Side-chain swaps in a minibinder against a DUF4145 domain protein

The target is a DUF4145 domain-containing protein from Sphingomonadaceae.

Target sequence: MTGSGNDRAKHTAARGVKQPTRQQLMAEIPDPADMPAYLKMLHFEADDRGCAIMGGGLVEHYLTQAIKCRLIDPGAKLAGEWFTGPSAPFATFSAKIQLGMAIGIYGPLMHGRLNAIKDIRNVFAHRALPLTFDHPTLLEPILKIAPFLKGSKEDNYKLVYATGCVAMGDALIKDAAAHSGRDMETAYP

Starting binder sequence: MTEEELEEYERILESNHDEDEEFFGALFRVFAKSMDSDGGDNEEAFELFRRLFRRFKEVRRRR

Predicted structure:
């Protein structure tokens, strides 16, 4: 081993620092223990589009985990074919929302809330112009997320959305923790 | 909602640390309780959420 400690350490650190792949970056999510800090970040640090996209992504990720905990474990290759790639039947947020209800994770009210989160995320993701949560078109899905606020004078729709996303994530984390599809028996090998 | 949980949320409501992570933790957990299918509608959780949300709005105005 050569080298001066400084020169070798810099070279080794640069060469030894592994960058995540694009897929690994997409899979990174906050730890469940960090949800309070995550909600604080969505409120104070993210702009509205960032809040919509990050919050929706959080929910989709934890929904995927809750679904996987309720399904049998088919092994990595087949799980990839189910959830990843252009032909996967459960690749989209919309498909996951339908599957989650179909397998009993939630009923119609949470199904509606999840669809509202998806719809808001999609408007922000696909709109090529500025958009903020105070746009009148967003009121209807906001009230689906938090229907008990109907008739209130609450106007911080960004915080309602962010809180709803983290609350849905918390519920889905709890469901995943309570279920394991790996214990399921199949009728035929 | 348990009595222990309610006492904890009341303590947070009476604190002056509205930007604390603890406050944001309370916010989403009380929201999640309002959706708890085991308890059905929980007017107590709805009102607690409104109180937490109102207090946050008050802090925002000070800025």
């Amino acid at each position: 081993m050569t080298g001066s400690g400084n020169d070798r350490a810099k070279h080794t650190a640069a060469r030894g620092v592994k960058q995540p792949t694009r897929q690994q970056l997409m899979a990174e999510i906050p730890d469940p223990a960090d949800m309070p800090a995550y909600l604080k970040m969505l409120h104070f640090e993210a702009d509205d589009r960032g809040c919509a996209i990050m919050g929706g992504g959080l929910v989709e990720h934890y929904l995927t985990q809750a679904i996987k905990c309720r399904l049998i474990d088919p092994g990595a290759k087949l799980a990839g074919e189910w959830f990843t790639g252009p032909s996967a039947p459960f690749a989209t947020f919309s498909a996951k929302i339908q599957l989650g209800m179909a397998i009993g994770i939630y009923g119609p009210l949470m199904h509606g809330r999840l669809n509202a989160i998806k719809d808001i995320r999609n408007v922000f993701a696909h709109r090529a112009l500025p958009l903020t949560f105070d746009h009148p078109t967003l009121l209807e899905p906001i009230l689906k997320i938090a229907p008990f606020l109907k008739g209130s004078k609450e106007d911080n729709y960004k915080l309602v959305y962010a809180t709803g996303c983290v609350a849905m994530g918390d519920a889905l984390i709890k469901d995943a923790a309570a279920h394991s599809g790996r214990d399921m028996e199949t009728a035929y090998p | 909602m348990t009595e222990e949980e309610l006492e904890e949320y009341e303590r947070i409501l009476e604190s002056n640390h509205d930007e604390d992570e603890e406050f944001f933790g309370a916010l989403f957990r009380v929201f999640a309780k309002s959706m708890d299918s085991d308890g059905g509608d929980n007017e107590e959780a709805f009102e607690l959420f409104r109180r937490l949300f109102r207090r946050f709005k008050e802090v925002r105005r000070r800025r």

All structures and outcomes here are computed rather than measured, with each swap judged by how favorable the predicted interface looks.

Design 1. The starting binder, our first reference, takes four swaps: glutamate 21 to tyrosine, glutamate 22 to alanine, and phenylalanines 28 and 53 to tyrosine. In its second helix, Glu21 touches target Ala37, Glu22 has no lasting partner, and Phe28 lies among target Met35, Pro36, Leu39, Val166, Ala167 and Asp170. Phe53, in the third helix, meets target Leu159 and Val160. Following these swaps, the predicted complex is far less stable, and the reference stays. The binder cannot be placed reliably. New hydroxyls in greasy surroundings are plausible culprits, but no swap is isolated.

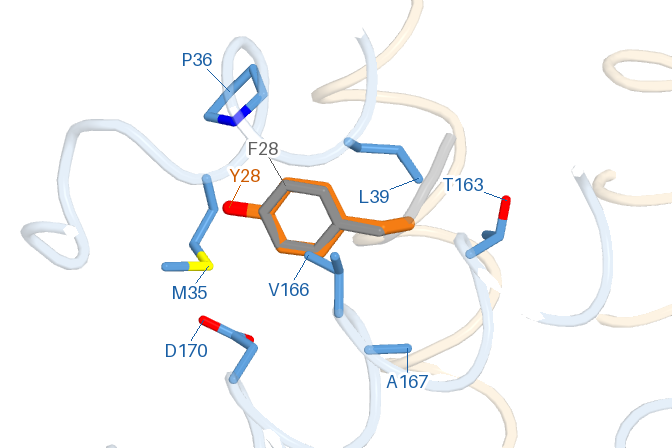
Phenylalanine 28 to tyrosine, with the old side chain gray, the new one orange, and target residues including Met35, Leu39 and Val166 blue. In every panel, a dashed line is a polar contact in that particular model; the discussion ignores those that don't recur across predictions.

Design 2. Here we change glutamate 19 to methionine, alanine 32 to valine, serine 34 to asparagine and phenylalanine 46 to leucine. Loop residue Glu19 touches target Phe44 and hydrogen-bonds through its backbone to target Lys40. Ala32 grazes target Ala167, while Ser34 and Phe46 flank target Phe148. All told, this variant is predicted to bind far more weakly, and it is dropped. With no trustworthy placement, there are no contacts to explain why.

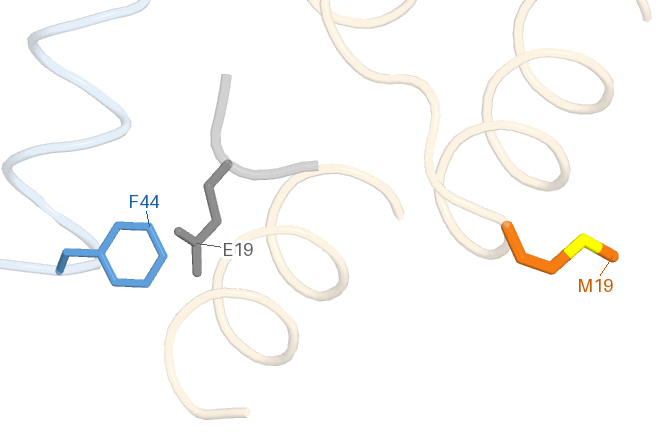
Glutamate 19 to methionine beside target Phe44, with the variant laid onto the earlier pose.

Design 3. The swaps are methionine 35 to tryptophan, glycine 40 to aspartate and arginine 60 to proline. The binder's Met35, in the second helix, rests against target Arg113, Ala167 and Met168. Gly40 has no regular partner, and Arg60 forms a salt bridge with target Asp155. The predicted consequence is stronger binding, and this becomes the reference. Trp35 keeps the methionine's partners, adds target Met110 and Gly164, and hydrogen-bonds to the backbone of target Ile145. Asp40 stays free, and Pro60 only brushes target Phe44. The indole, offering both a broad face and an NH donor, is the likeliest contributor, though it is not tested alone.

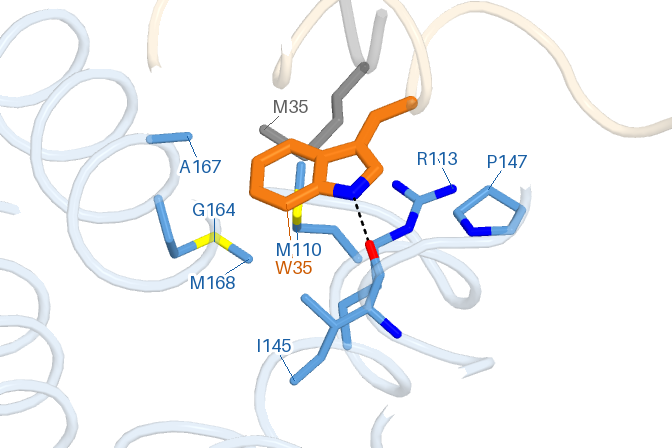
Methionine 35 to tryptophan among target Met110, Arg113, Ile145, Ala167 and Met168.

Design 4. We swap only phenylalanine 53 to tyrosine, where the ring lies against target Leu159, Val160 and Thr163. With this swap, the binder's modelled hold loosens drastically, so we keep design 3. No dependable pose emerges. Since the only addition is a hydroxyl, I infer that the site lacks room for it or cannot repay the cost of stripping away its water. This swap may also account for design 1.

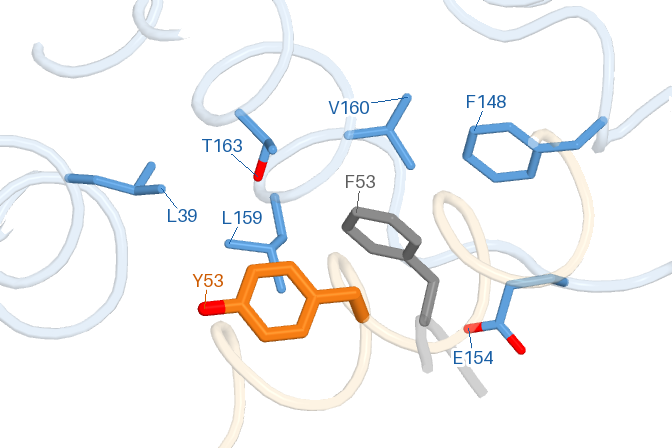
Phenylalanine 53 to tyrosine near target Leu159, Val160 and Thr163, with the variant laid onto the earlier pose.

Design 5. We change glutamate 19 to phenylalanine, glutamate 21 to leucine, serine 34 to valine and arginine 61 to alanine. In that order, the old residues meet target Lys40 (through the binder's backbone), Ala37, Phe148 and Phe44. Together the swaps improve predicted binding, giving a new reference. Phe19 keeps the backbone bond and leans on target Phe44, Leu21 covers target Pro36 and Ala37, and Val34 stays against target Phe148. Ala61 skims target His43 and Lys158, while Trp35 loses target Met110. Nonpolar groups probably suit these hydrophobic edges better than polar ones, but the credit belongs to the set.

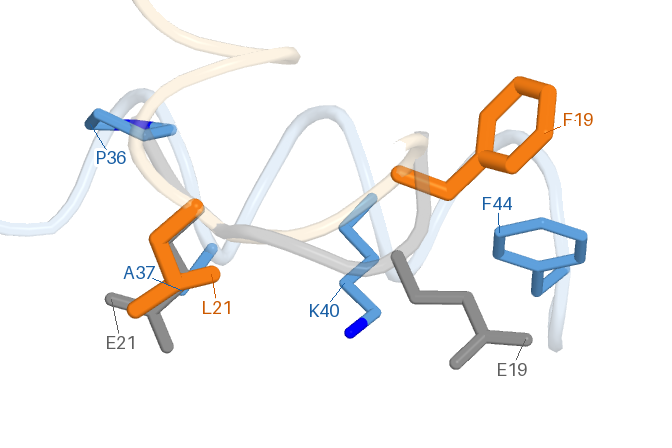
Glutamate 21 to leucine and glutamate 19 to phenylalanine beside target Pro36, Ala37, Lys40 and Phe44.

Design 6. Next is phenylalanine 49 to tyrosine, at a third-helix position touching target Phe148. Following the swap, the modelled complex is about equally stable, and design 5 remains the reference. Tyr49 keeps that contact and reaches target Leu149. Unlike position 53, this site seems to accommodate a hydroxyl, perhaps because it can face solvent.

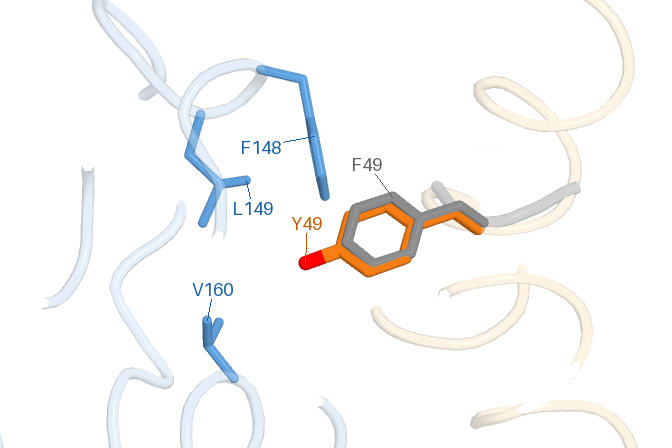
Phenylalanine 49 to tyrosine near target Phe148, Leu149 and Val160.

Design 7. We swap phenylalanine 31 to leucine, aspartate 38 to asparagine and alanine 61 to asparagine. Phe31, in the second helix, spans target Ile145, Ala146, Phe148, Thr163 and Gly164. The other two are loop residues, Asp38 just reaching target Leu109 and Ala61 skimming target His43 and Lys158. Overall, the variant is expected to bind more weakly and is set aside. Neither asparagine finds a partner. Leu31 gains target Ala167 but loses Ile145, Ala146 and Gly164. Poorer filling of this site is the likely cause, although the loop swaps could contribute.

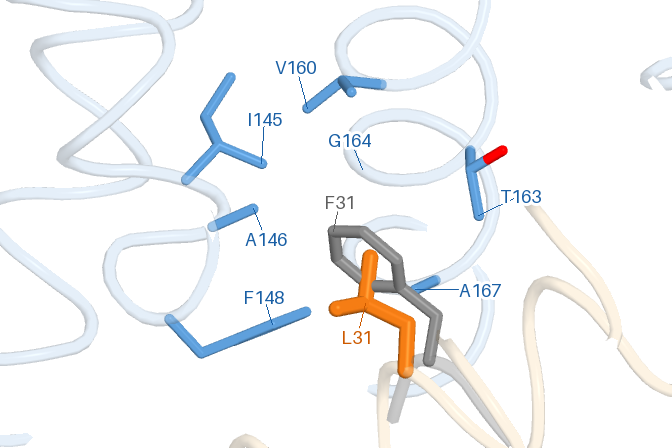
Phenylalanine 31 to leucine among target Ile145, Ala146, Phe148, Thr163 and Ala167.

Design 8. We try phenylalanine 53 to tyrosine on design 5, where the ring contacts target Glu154, Leu159 and Val160. The consequence is greatly weakened binding in the prediction, and the reference stands. This time there is a pose: Tyr53 hydrogen-bonds to the backbone of target Asn156 and keeps Leu159, but leaves Val160 and Glu154. Apparently the ring shifts to satisfy its hydroxyl, and the new bond does not repay the lost packing.

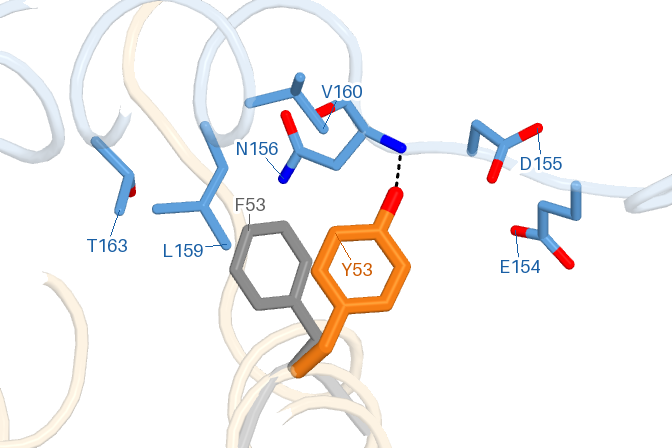
Phenylalanine 53 to tyrosine near target Glu154, Asn156, Leu159 and Val160.

Design 9. The swap is glycine 25 to asparagine, at a second-helix position in glancing contact with target Pro36. The binder's predicted hold is essentially unchanged, so the swap is not kept. Asn25 settles against that proline, while the binder's Arg29 comes near the like-charged target Lys174. These effects may cancel, or both may be too small to matter.

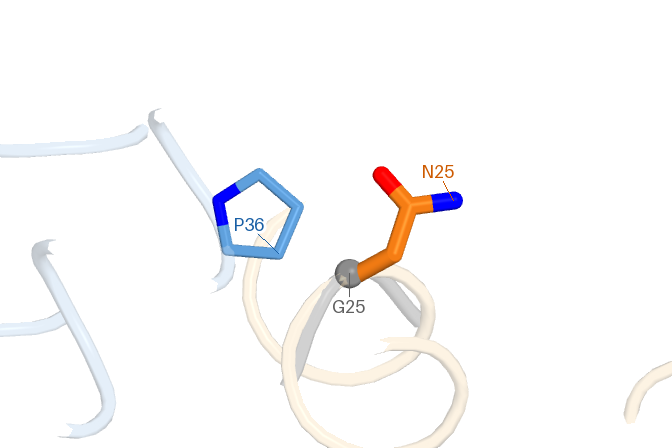
Glycine 25 to asparagine beside target Pro36.

Design 10. Four binder phenylalanines change: 19 to serine, 24 to tryptophan, 31 to asparagine and 53 to histidine. Phe19 leans on target Phe44, and Phe24, in the second helix, nestles among target Pro36, Leu39, Lys40, His43 and Phe44. Phe31 and Phe53 occupy their sites by target Phe148 and Val160, respectively. The swaps sharply weaken predicted binding and are discarded. Trp24 keeps its neighbors and adds target Leu159, but Ser19 loses target Phe44. Asn31 and His53 both hydrogen-bond to target Thr163, with Asn31 abandoning most of the old ring's site. The binder's Phe28 also slips off target Pro36 and Leu39. Polar bonds again seem a poor trade for hydrophobic contact, though the swaps cannot be judged separately.

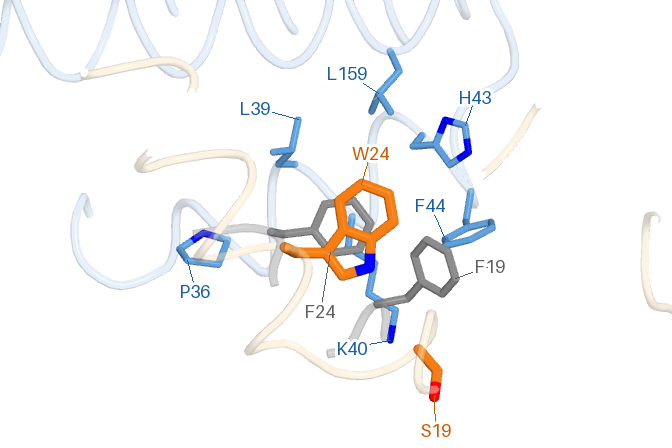
Phenylalanine 24 to tryptophan and phenylalanine 19 to serine near target Pro36, Leu39, Lys40, His43 and Phe44.

Design 11. We change phenylalanine 24 to valine, 31 to isoleucine, 46 to tyrosine and 49 to leucine. Phe24 sits by target Leu39 and His43, and the other three rings all touch target Phe148. Following these swaps, the computed complex is much less stable, and design 5 stays. The binder has no reliable position. Most of the replacements are greasy but smaller, which suggests that hydrophobicity without the right size and shape is insufficient.

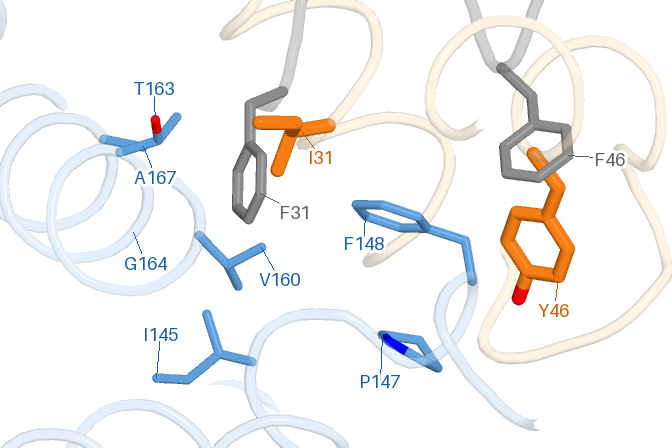
Phenylalanine 31 to isoleucine and phenylalanine 46 to tyrosine near target Ile145, Phe148 and Thr163.

Design 12. The swaps are valine 34 to alanine, tryptophan 35 to methionine and proline 60 to arginine. Val34 touches target Phe148, Trp35 bonds to the backbone of target Ile145 beside Gly164, and Pro60 brushes target Phe44. Taken together, the variant is predicted to bind far more weakly and is not kept. Ala34 still reaches target Phe148, but the binder's Met35 loses the hydrogen bond and the Gly164 contact. Arg60 merely grazes target His43, without its original salt bridge. This supports the case for tryptophan, although positions 35 and 60 have again changed together.

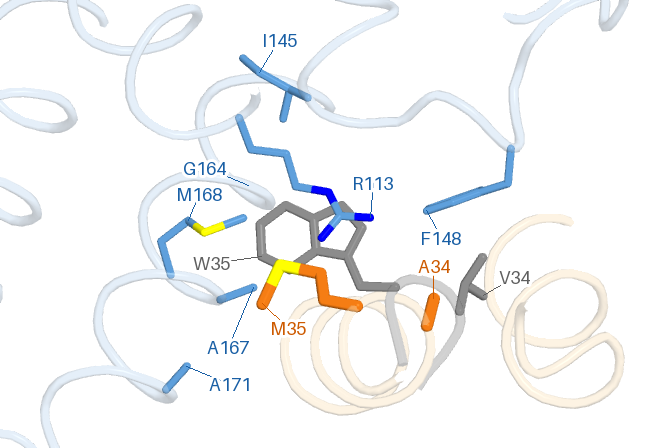
Tryptophan 35 to methionine and valine 34 to alanine near target Arg113, Ile145, Phe148 and Met168.

Design 13. We swap arginine 63 to asparagine at the binder's C terminus, which lightly touches target Asp47 and Asp48. The predicted consequence is roughly preserved binding, and the reference is unchanged. Asn63 has no persistent partner. In this pose the arginine is probably too loosely engaged for its charge to count.

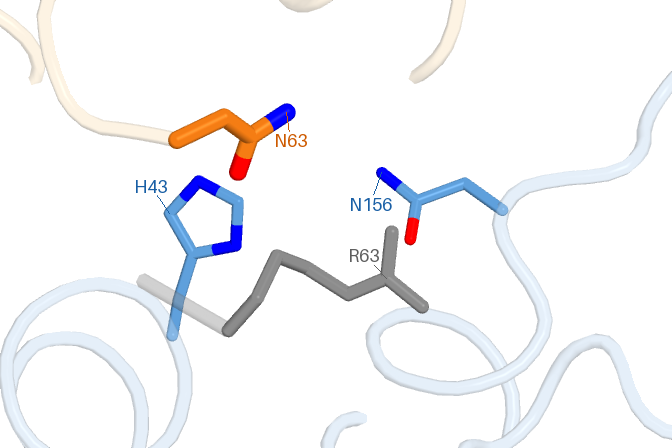
Arginine 63 to asparagine with target His43 and Asn156, the old binder laid onto the new pose.

Design 14. Now we change phenylalanine 28 to glutamine, in the site lined by target Met35, Pro36, Leu39, Val166, Ala167 and Asp170. With glutamine, the modelled hold loosens, and we stay with design 5. Gln28 retains only target Val166, and the binder's Leu21 and Leu27 lose target Pro36 and Leu39, respectively. The ring probably both fills this largely nonpolar site and seats the helix around it, which a flexible amide does poorly.

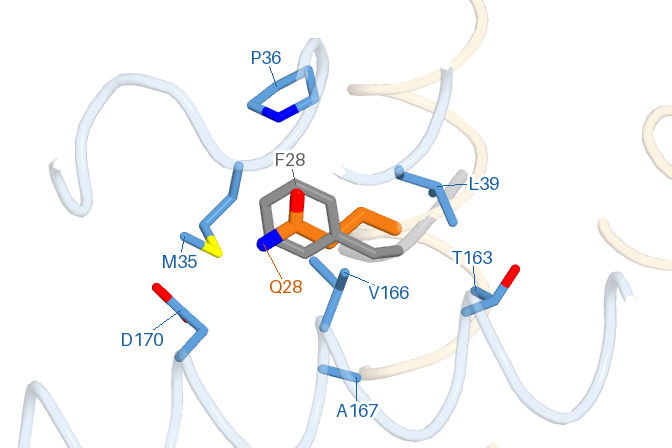
Phenylalanine 28 to glutamine among target Met35, Pro36, Leu39, Val166 and Ala167.

Design 15. We swap phenylalanine 24 to histidine, where the ring touches target Pro36, Leu39, Lys40, His43 and Phe44. Histidine weakens predicted binding and is not carried forward. His24 hydrogen-bonds to target His43 but loses Pro36. A smaller, more polar ring likely covers this patch less well and costs more to bury.

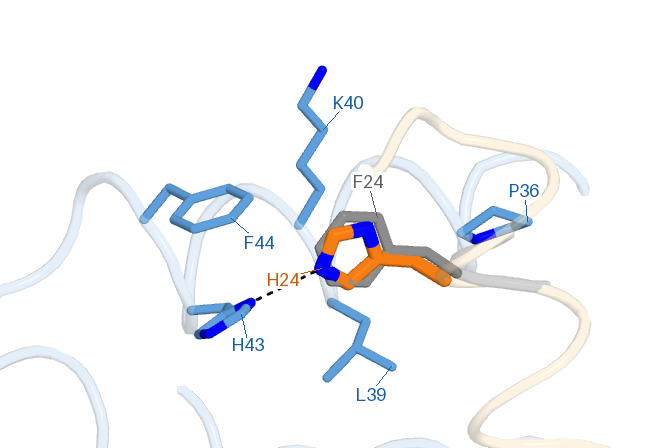
Phenylalanine 24 to histidine among target Pro36, Leu39, Lys40, His43 and Phe44.

Design 16. The swap is phenylalanine 46 to alanine, in the third helix against target Phe148. Following it, the predicted complex is more stable, and this becomes the reference. Ala46 still touches target Phe148. Elsewhere, the binder's Leu21 gains target Lys40, and its Lys57 forms a salt bridge with target Glu154. Removing bulk may let the helices settle more closely. That would fit the absence of any gain in the designs carrying leucine or tyrosine here, though both had other swaps.

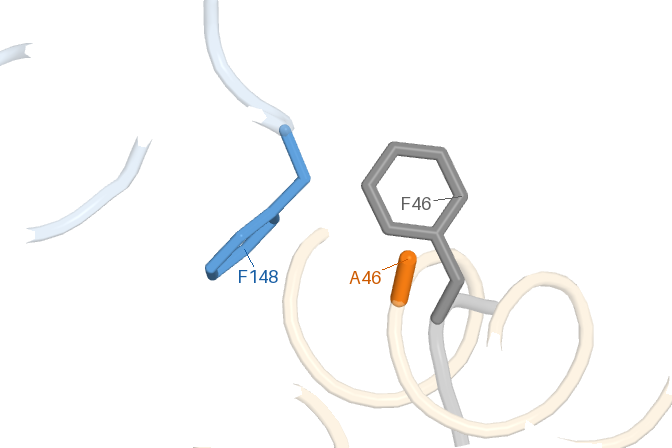
Phenylalanine 46 to alanine beside target Phe148.

Design 17. We swap phenylalanine 31 to valine, at the position spanning target Ile145, Ala146, Phe148, Thr163 and Gly164. All told, the variant is expected to bind far more weakly, so design 16 stays. Val31 reaches only target Thr163, and the binder's Phe28 loses target Leu39 and Ala167. Valine is presumably too short for the site, and it is also a poorer helix former. This isolated swap agrees with the designs carrying leucine, asparagine or isoleucine here.

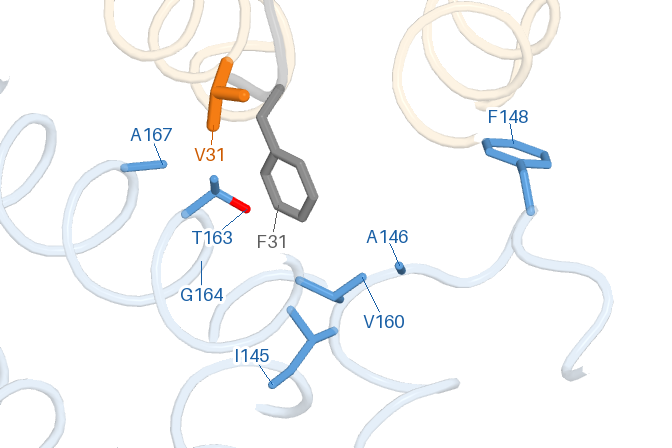
Phenylalanine 31 to valine among target Ile145, Ala146, Phe148, Thr163 and Gly164.

Design 18. Four binder arginines change: 29 to valine, 54 to tyrosine, 62 to histidine and 63 to tyrosine. Arg29 and Arg54 only skim target Pro36 and Glu154, respectively. In this reference, however, the tail is well engaged. Arg62 hydrogen-bonds to target His43, Glu45 and Lys158, and Arg63 forms salt bridges with target Asp48 and Asp134. The predicted consequence is much weaker binding, and the reference stands. Tyr54 hydrogen-bonds to target Ser152, but Val29, His62 and Tyr63 find no lasting partners, and the binder's Val59 and Ala61 also lose contacts. Release of the tail from this acidic patch is the likeliest cause, though the swaps are not separated.

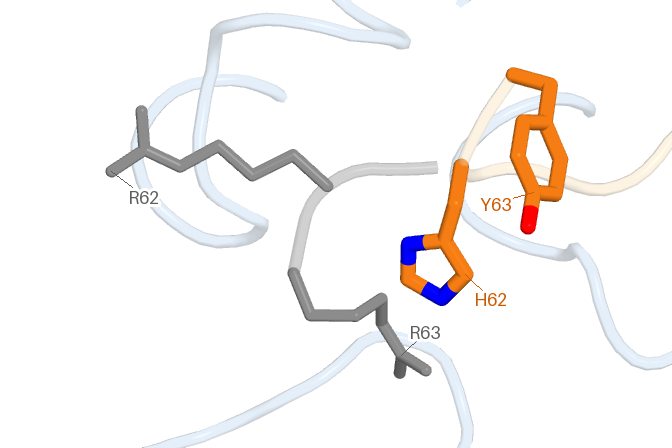
Arginine 62 to histidine and arginine 63 to tyrosine, the old binder laid onto the new pose, with no target residue close enough to draw.

Design 16 is the best overall, with a confidently modelled interface and predicted binding far stronger than at the start. It combines the swaps from designs 3, 5 and 16: Phe19, Leu21, Val34, Trp35, Asp40, Ala46, Pro60 and Ala61.

Final binder sequence: MTEEELEEYERILESNHDFDLEFFGALFRVFAKVWDSDGDDNEEAAELFRRLFRRFKEVPARR

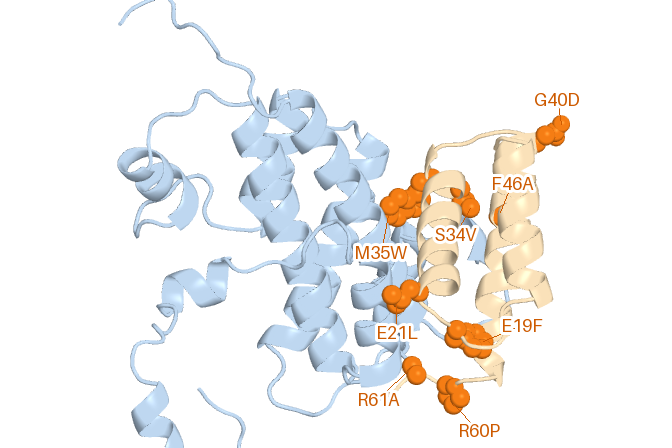
The final complex, with the target pale blue, the binder pale orange, and side chains that differ from the start as orange spheres.

For this target, the predictions favor a core of large, nonpolar rings. Binder Phe24 and Phe28 cover the surface around target Pro36 and Leu39, Phe31 fills the site between target Ile145, Phe148 and Thr163, and Phe53 lies on target Leu159 and Val160. Single swaps support phenylalanine at each, with the largest predicted losses at 31 and 53.

On evidence from grouped swaps, the predictions also favor tryptophan at binder position 35, bonded to the backbone of target Ile145, and nonpolar residues at 19, 21 and 34. Position 46 does better with alanine than phenylalanine, while 49 accepts tyrosine and 25 accepts asparagine. Once the tail is docked, Arg62 and Arg63 appear worth keeping beside the target's acidic patch.

What the predictions disfavor is shrinking the core rings or making them more polar, even by one hydroxyl at position 53. In these models, a hydrogen bond gained at the expense of hydrophobic packing repeatedly fails to make up the loss.